# Mutating a minibinder against the toxin RelE

The target was the addiction module toxin RelE from Acidobacteriota, or possibly one domain of it.

Target sequence: MSAVISYTSVYEKRVGKILRHEEQEAMELHVADNPERHPLVPGTGGVRKARWGRRGKGKRAGVRVIYFYRSTADVVYFLDIYAKSEKEDLTPADKQELKELVNRLRGIQ

Starting 64-residue binder: SIDEKIKERLKNLKKLREKGVLTDEFYEELKKELEEIAAKSTDEEKEKLFDKFMAINGFSYKIV

Modelled complex:
């Protein structure tokens, strides 16, 4: 059964700077295989944050993958990605923007 | 041209809806926003608004 993965412009611009192509594919498949496994981000209406350890850095450099799973459509939306070394956490403004996006993606049904 | 870019994005939105990425409601919202951009009087204004539109509402997809 095929699943649909969608990407925002934000994610697309950032992911190649953080992960090599093969690692990006592996990470995306890992999330898509069990999209409800990773913790919800409070205040976002359903956004989740998955942790990923980058290969080839000599140390475990934490990567955070920000995504939303719309279970009614079985679509995984990759919304953002960041290296923990460059960003500590999502700010309240980040969370508000994510909440607004999720509301539009989900639709009021 | 900017008019062609807008038309191409409108076609892409239809595909996103067909694949389930956009709900009907979200598709209609984005379609109307692009149509409003297309109605602007200058190409400079259209390009500025279109760039903002794509930064906020740019989606792609793949099937795995």
């Amino acid at each position: 059964m095929s699943a649909v993965i969608s990407y925002t412009s934000v994610y697309e611009k950032r992911v190649g700077k953080i992960l090599r192509h093969e690692e990006q594919e592996a990470m995306e498949l890992h999330v898509a295989d069990n999209p409800e496994r990773h913790p919800l981000v409070p205040g976002t209406g359903g956004v989740r944050k998955a942790r990923w350890g980058r290969r080839g850095k000599g140390k475990r450099a934490g990567v955070r993958v920000i995504y939303f799973y719309r279970s009614t459509a079985d679509v995984v939306y990759f919304l953002d990605i960041y290296a923990k070394s460059e960003k500590e956490d999502l700010t309240p403004a980040d969370k508000q923007e994510l909440k607004e996006l999720v509301n539009r993606l989900r639709g009021i049904q | 041209s900017i008019d062609e870019k807008i038309k191409e994005r409108l076609k892409n939105l239809k595909k996103l809806r067909e694949k389930g990425v956009l709900t009907d409601e979200f598709y209609e919202e984005l379609k109307k926003e692009l149509e409003e951009i297309a109605a602007k009087s200058t190409d400079e204004e259209k390009e500025k608004l279109f760039d903002k539109f794509m930064a906020i509402n740019g989606f792609s997809y793949k099937i795995v």

Every structure and outcome described here was computed, and none was measured in an experiment.

The binder's C-terminal strand, S60 to V64, paired with the target strand running from A3 to Y7. Binder F26, E29 and N57, on the second and third helices, faced a target helix carrying R104 and L105, while binder F59 lay against target T8 and L105. The backbones of binder loop residues G20 and V21 hydrogen-bonded to target R70 and Y77, respectively. Each variant was made from, and compared with, the best design so far.

## T23S

T23S gave a poorer predicted binder. In the binder's loop, T23 had brushed target R70 and R104 to R106, whereas serine rested against target G107. Threonine's extra methyl group may have helped to shape the loop. The starting design was kept.

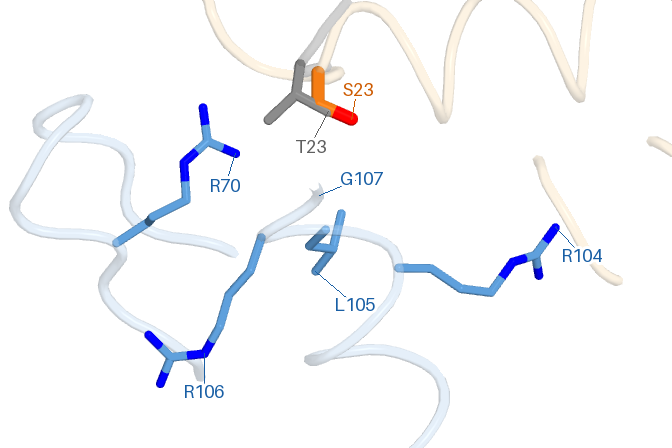
T23S near target R70 and R104 to G107, with the old side chain gray, the new one orange and target residues blue. Throughout, dashed lines are the polar contacts of just the one model drawn; the text follows the consensus of the predictions, so the two can differ.

## V21P, N57K and I63F

With V21P, N57K and I63F, the modelled interface deteriorated sharply, and the binder could not be placed reliably. V21 had contacted target S6 and Y77, N57 had hydrogen-bonded to target R104, and I63 had touched target S2. Proline restricts the backbone and lysine could repel the arginine, but neither effect was isolated.

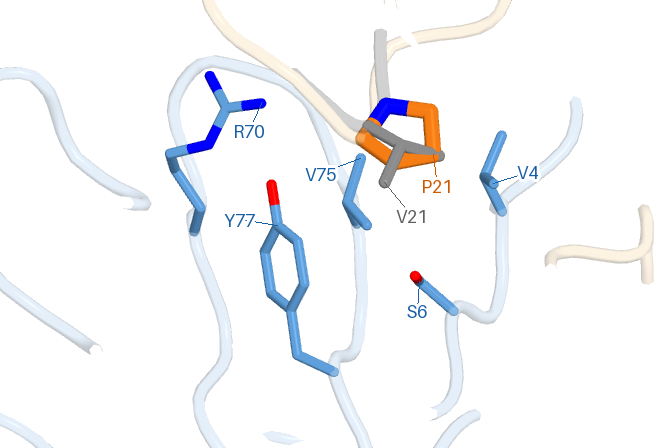
V21P with target V4, S6, R70, V75 and Y77.

## L22D, K62F and V64I

Combining L22D, K62F and V64I was predicted to be severely damaging, leaving no dependable model of the complex. Binder K62 had lain across target I5 and Y7 and formed a salt bridge with target E28, which phenylalanine cannot do. L22D added charge to a loop position that skimmed target R70, and V64I enlarged a residue touching target A3, I5 and L29. The blame could not be apportioned.

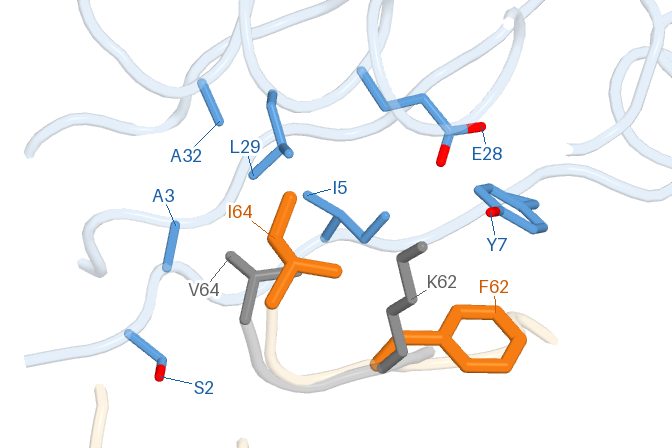
V64I and K62F with target A3, I5, Y7, E28 and L29.

## F26W

F26W alone made a far poorer predicted binder, with no trustworthy pose. Binder F26 had sat against target R104 and L105. Tryptophan is also aromatic, but its larger double ring probably did not fit the space.

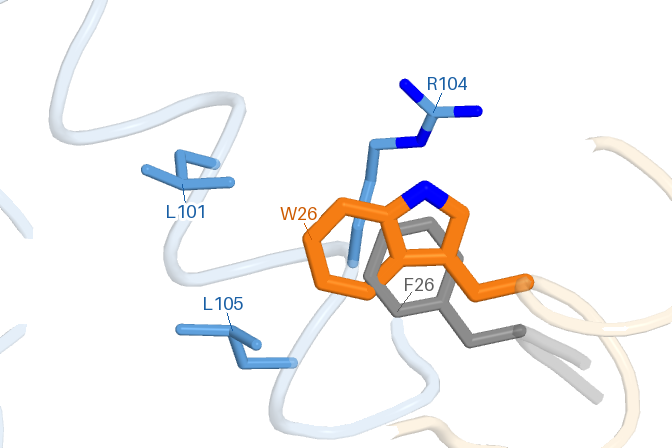
F26W with target L101, R104 and L105.

## M54S, S60M and Y61M

The modelled interface deteriorated with M54S, S60M and Y61M, and the binder's placement became uncertain. Binder S60 had hydrogen-bonded to target E12 through a hydroxyl that methionine lacks. The variant also removed the Y61 ring from target V4 and shortened M54, whose backbone had bonded to target S9. Any of these could have contributed.

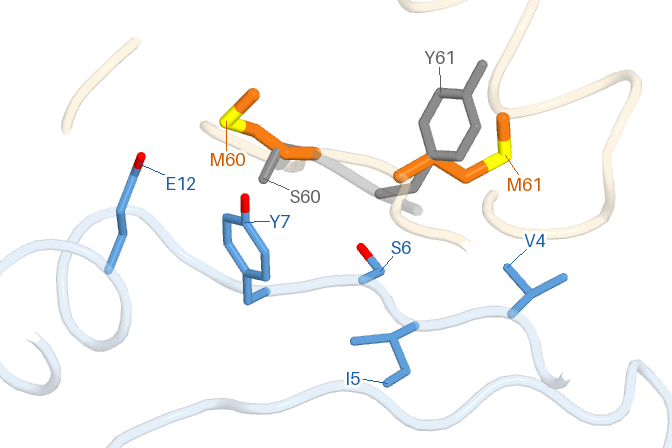
S60M and Y61M with target V4 to Y7 and E12.

## E36K and Y61F

E36K with Y61F was predicted to be tolerated, with no clear gain. Binder position 36 made no lasting target contact with either charge. F61 covered target V4 as tyrosine had, suggesting that the hydroxyl was dispensable. Neither mutation was adopted.

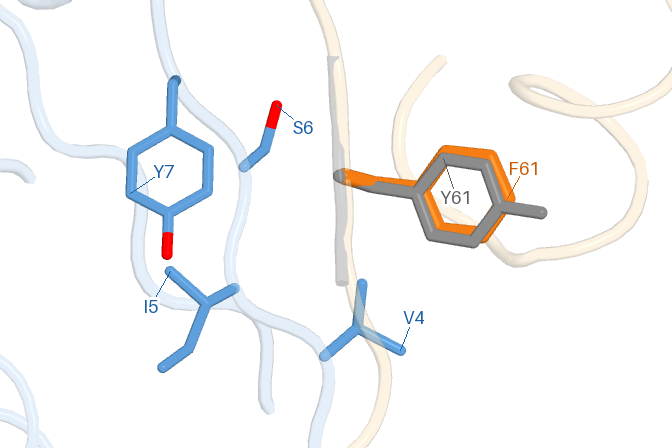
Y61F with target V4 to Y7.

## T23W

T23W was predicted to be damaging and yielded no reliable pose. The light contacts of T23 with target R70 and R104 to R106 had evidently not signalled room for a large ring. Since serine had also fared worse, this loop position seemed to suit threonine's size and branched shape.

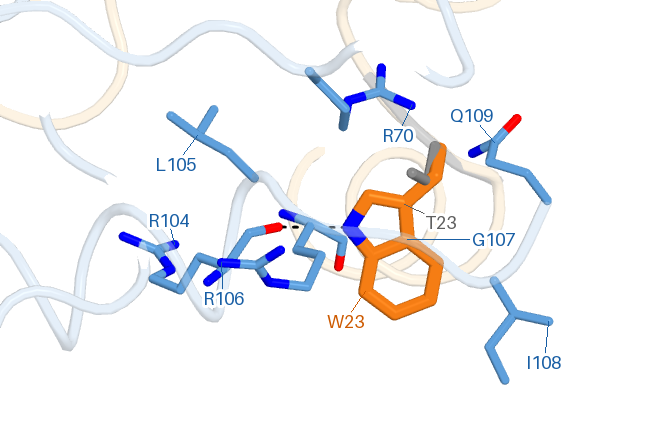
T23W with target R70 and R104 to Q109.

## F26D, E29W and V64K

F26D, E29W and V64K produced a much poorer predicted binder that could not be docked with confidence. Charged residues replaced hydrophobic ones that had met target L105 and I5, and binder position 29 lost the carboxylate that had paired with target R104. Each was a plausible cause.

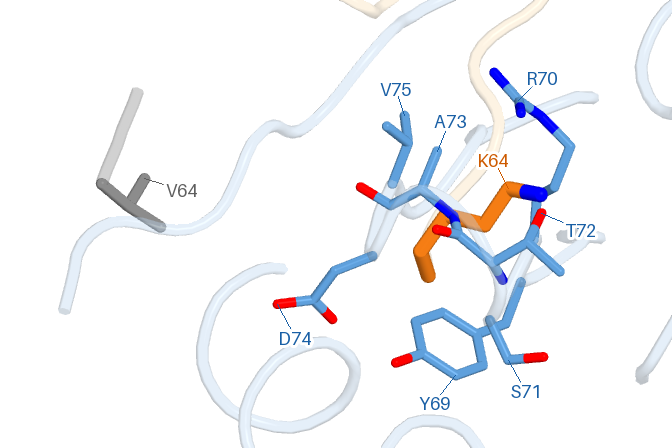
V64K, with the variant laid onto the earlier design's pose, beside target Y69 to V75.

## E25H, E33W and N57W

E25H, E33W and N57W left the modelled interface about as good as before. Binder W57 gave up asparagine's hydrogen bond to target R104 and instead lay against target L101 and R104. Binder positions 25 and 33 lost faint contacts, and G58 lost its backbone pairing with target S9. Gains and losses may have cancelled, and the starting design remained the best design so far.

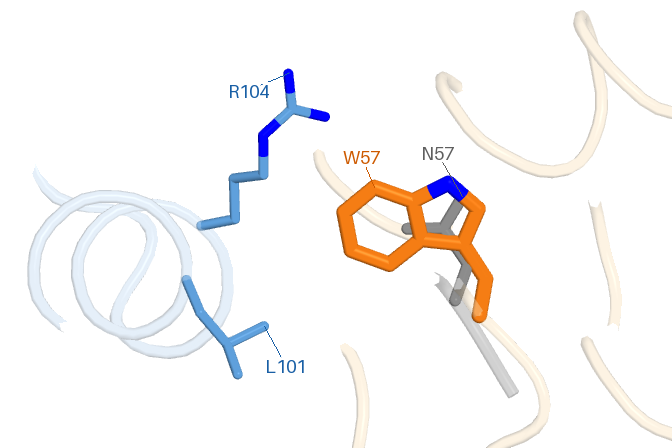
N57W with target L101 and R104.

## A55K

A55K gave a better predicted binder. On the binder's third helix, both alanine and lysine only grazed target S9, so direct contacts did not explain the gain. Binder F59, however, now reached target L101, hinting at a small shift in how the binder sat. A55K was carried forward.

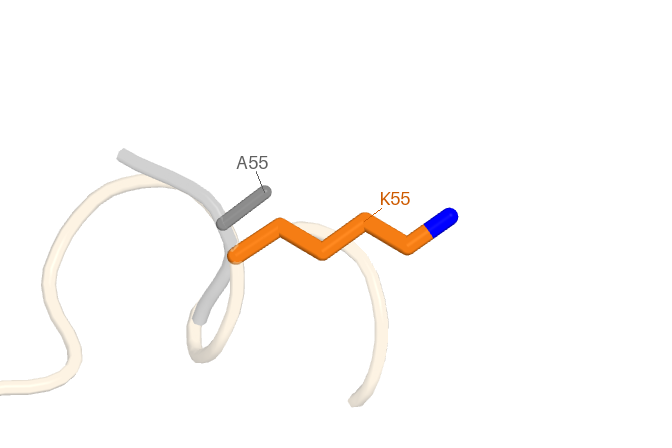
A55K, with no target residue close enough to be drawn.

## F26W in the A55K background

Added to the A55K design, F26W was again predicted to be severely damaging, with no credible pose. The repeat supported the inference that the space beside target R104 and L105 accommodated phenylalanine but not tryptophan.

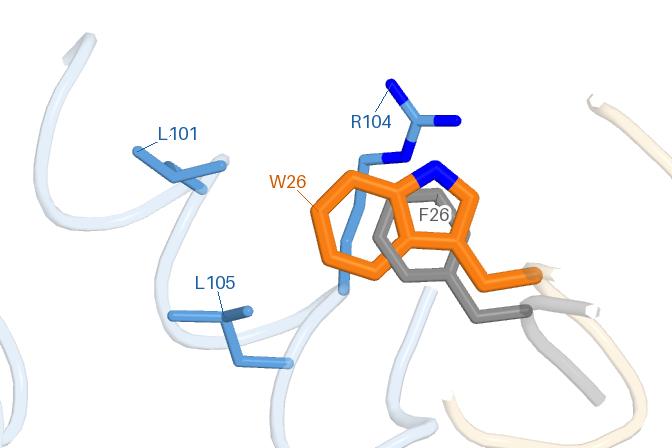
F26W in the A55K background, with target L101, R104 and L105.

## E33G, K62A and I63F

The modelled interface deteriorated greatly with E33G, K62A and I63F, and no pose was convincing. Alanine could not reproduce the side-chain contacts of binder K62 with target I5, Y7 and E28. Binder E33 and I63 had been peripheral, but glycine can destabilize a helix and phenylalanine added bulk near target S2 to V4, so the cause remained open.

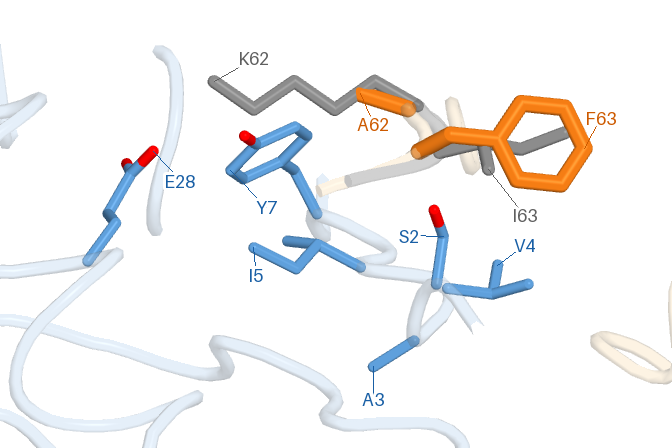
K62A and I63F with target S2 to I5, Y7 and E28.

## E29Y, N57Q and F59Y

E29Y, N57Q and F59Y together made a far poorer predicted binder, whose position was unresolved. The variant removed the salt bridge from binder E29 to target R104 and lengthened N57, that arginine's other polar partner. It also added a hydroxyl to F59, which had nestled among target T8, L101 and L105, where a polar group may have been costly to bury.

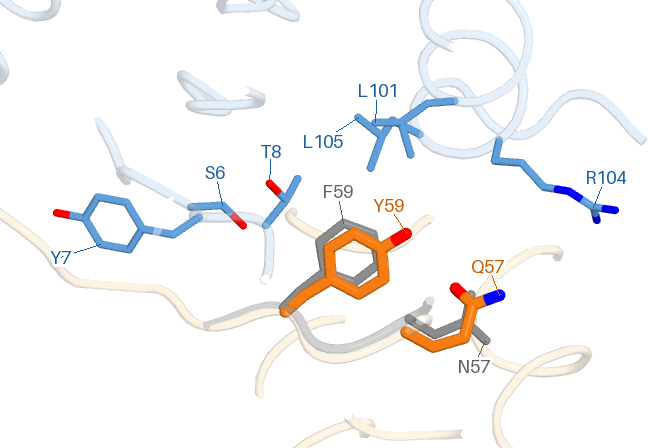
F59Y and N57Q with target S6 to T8, L101, R104 and L105.

## E29G, E33R and N57E

E29G, E33R and N57E were predicted to be highly damaging, and the complex could not be modelled reliably. All three binder positions had faced target R104. Glutamate at 57 offered a complementary charge, but perhaps could not offset losing the E29 salt bridge and placing another arginine nearby.

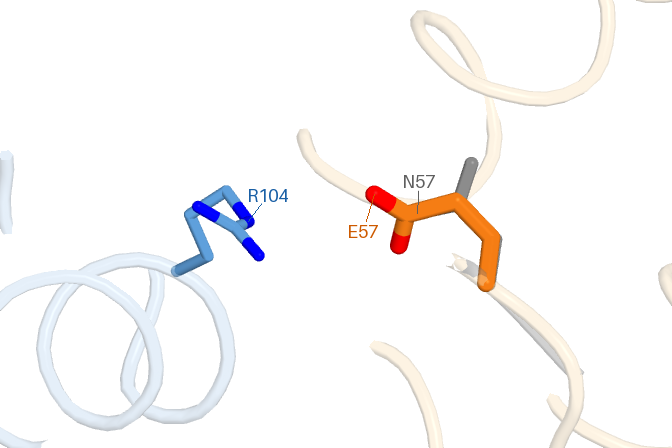
N57E with target R104.

## K19V and I63E

With K19V and I63E, the modelled interface improved. Binder K19, on the first helix, had skimmed target V4 and V75, and valine kept only a light touch on V4. E63 stayed as marginal to target S2 to V4 as isoleucine had been. These contacts did not explain the gain, and both mutations were carried forward with A55K.

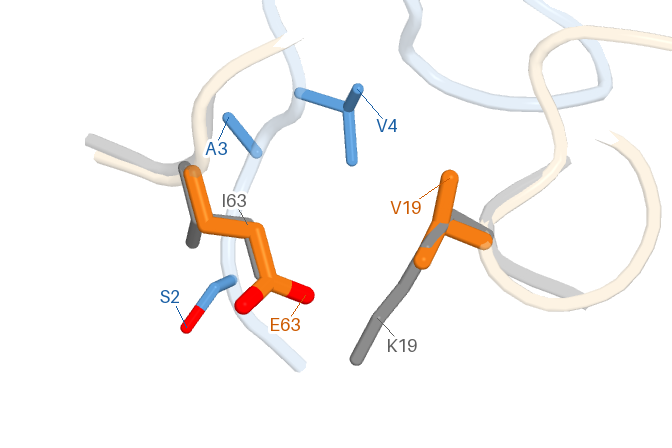
I63E and K19V with target S2, A3 and V4.

## E33Q, N57D and V64I

E33Q, N57D and V64I were predicted to be advantageous. Binder D57 turned a hydrogen bond with target R104 into a salt bridge, while Q33 stayed at that arginine's fringe. I64 kept its backbone bond to target A3 and reached target L29, which valine had ceased to contact. Binder V19 settled against target V4, although G58 lost its backbone pairing with target S9. Charge pairing and fuller hydrophobic contact may both have helped, and this variant became the best design so far.

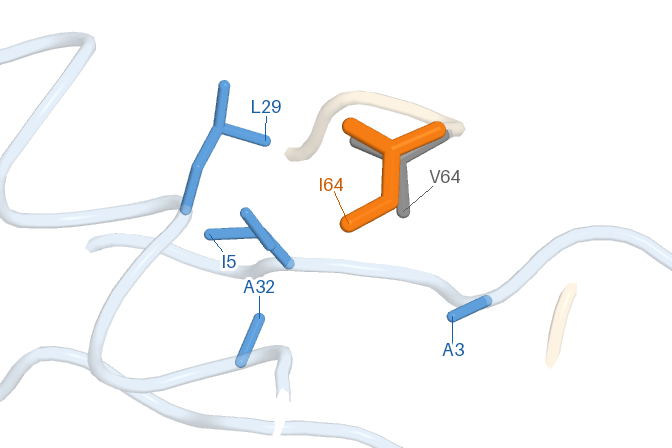
V64I with target A3, I5, L29 and A32.

## F26A and E29D

F26A with E29D caused the modelled interface to deteriorate steeply. Binder A26 lost target L105 and scarcely reached target R104. D29 kept its charge but formed no salt bridge, probably because it was too short. Binder V19 also slipped from target V4, and a new contact between binder T23 and target R106 did not compensate.

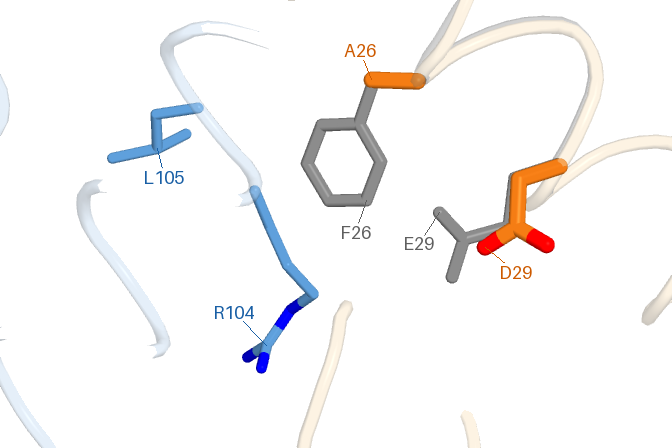
F26A and E29D with target R104 and L105.

## F26L and G58I

F26L with G58I gave a much poorer predicted binder. Binder L26 still met target R104 and L105, and I58 also reached L105. However, binder positions 54 and 58 lost their backbone hydrogen bonds to target S9, and F59 lost target T8 and L101. A branched residue replacing glycine may have distorted the loop, though F26L could not be ruled out.

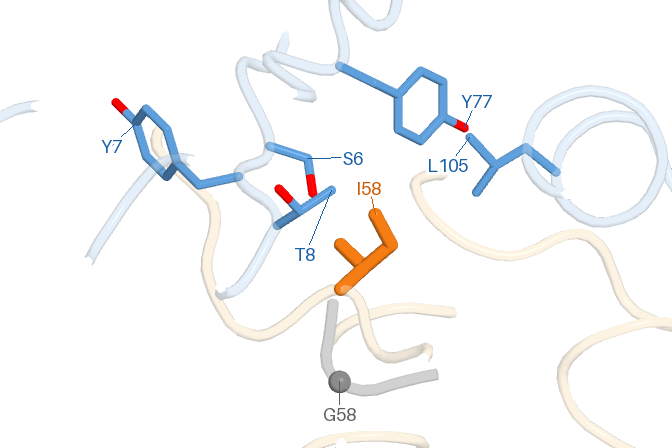
G58I, with the old binder laid onto the new pose, beside target S6 to T8, Y77 and L105.

## The final design and what the target wants

The best design overall carried K19V, E33Q, A55K, N57D, I63E and V64I. It was a far better predicted binder than the start, with a confidently modelled interface.

Final sequence: SIDEKIKERLKNLKKLREVGVLTDEFYEELKKQLEEIAAKSTDEEKEKLFDKFMKIDGFSYKEI

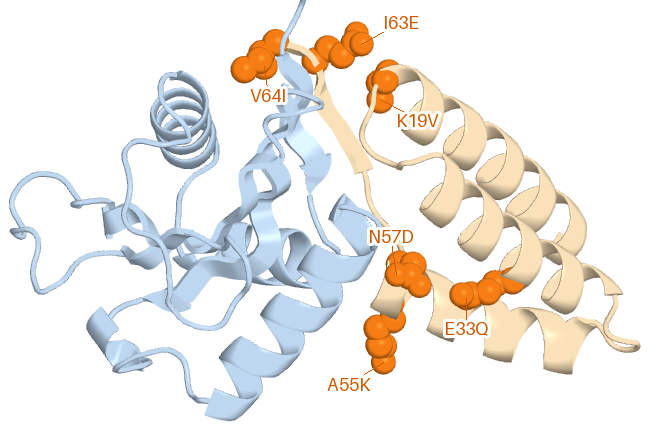
The final complex, with the target pale blue, the binder pale orange and side chains that differ from the start as orange spheres.

The predictions favored a binder strand that paired through positions 60, 62 and 64 with target Y7, I5 and A3. Its side chains offered a serine at 60 for target E12, an aromatic ring at 61 for target V4, and a branched hydrophobic residue at 64 for target I5 and L29. Lysine at 62 was never replaced without loss, although it never changed alone and finally kept only its backbone bond.

At the target helix, the predictions favored phenylalanines at binder positions 26 and 59 against L105, with glutamate at 29 and aspartate at 57 pairing with R104. The best design also kept G20 and V21 anchored to target R70 and Y77, and M54 and G58 to target S9. K55, V19 and E63 accompanied predicted gains for less obvious reasons.

The clearest things to avoid were tryptophan at binder position 26 and serine or tryptophan at 23, each tested alone. Combinations that shrank F26, replaced E29 or added bulk at G58 also fared badly, so the predictions favored leaving those positions intact.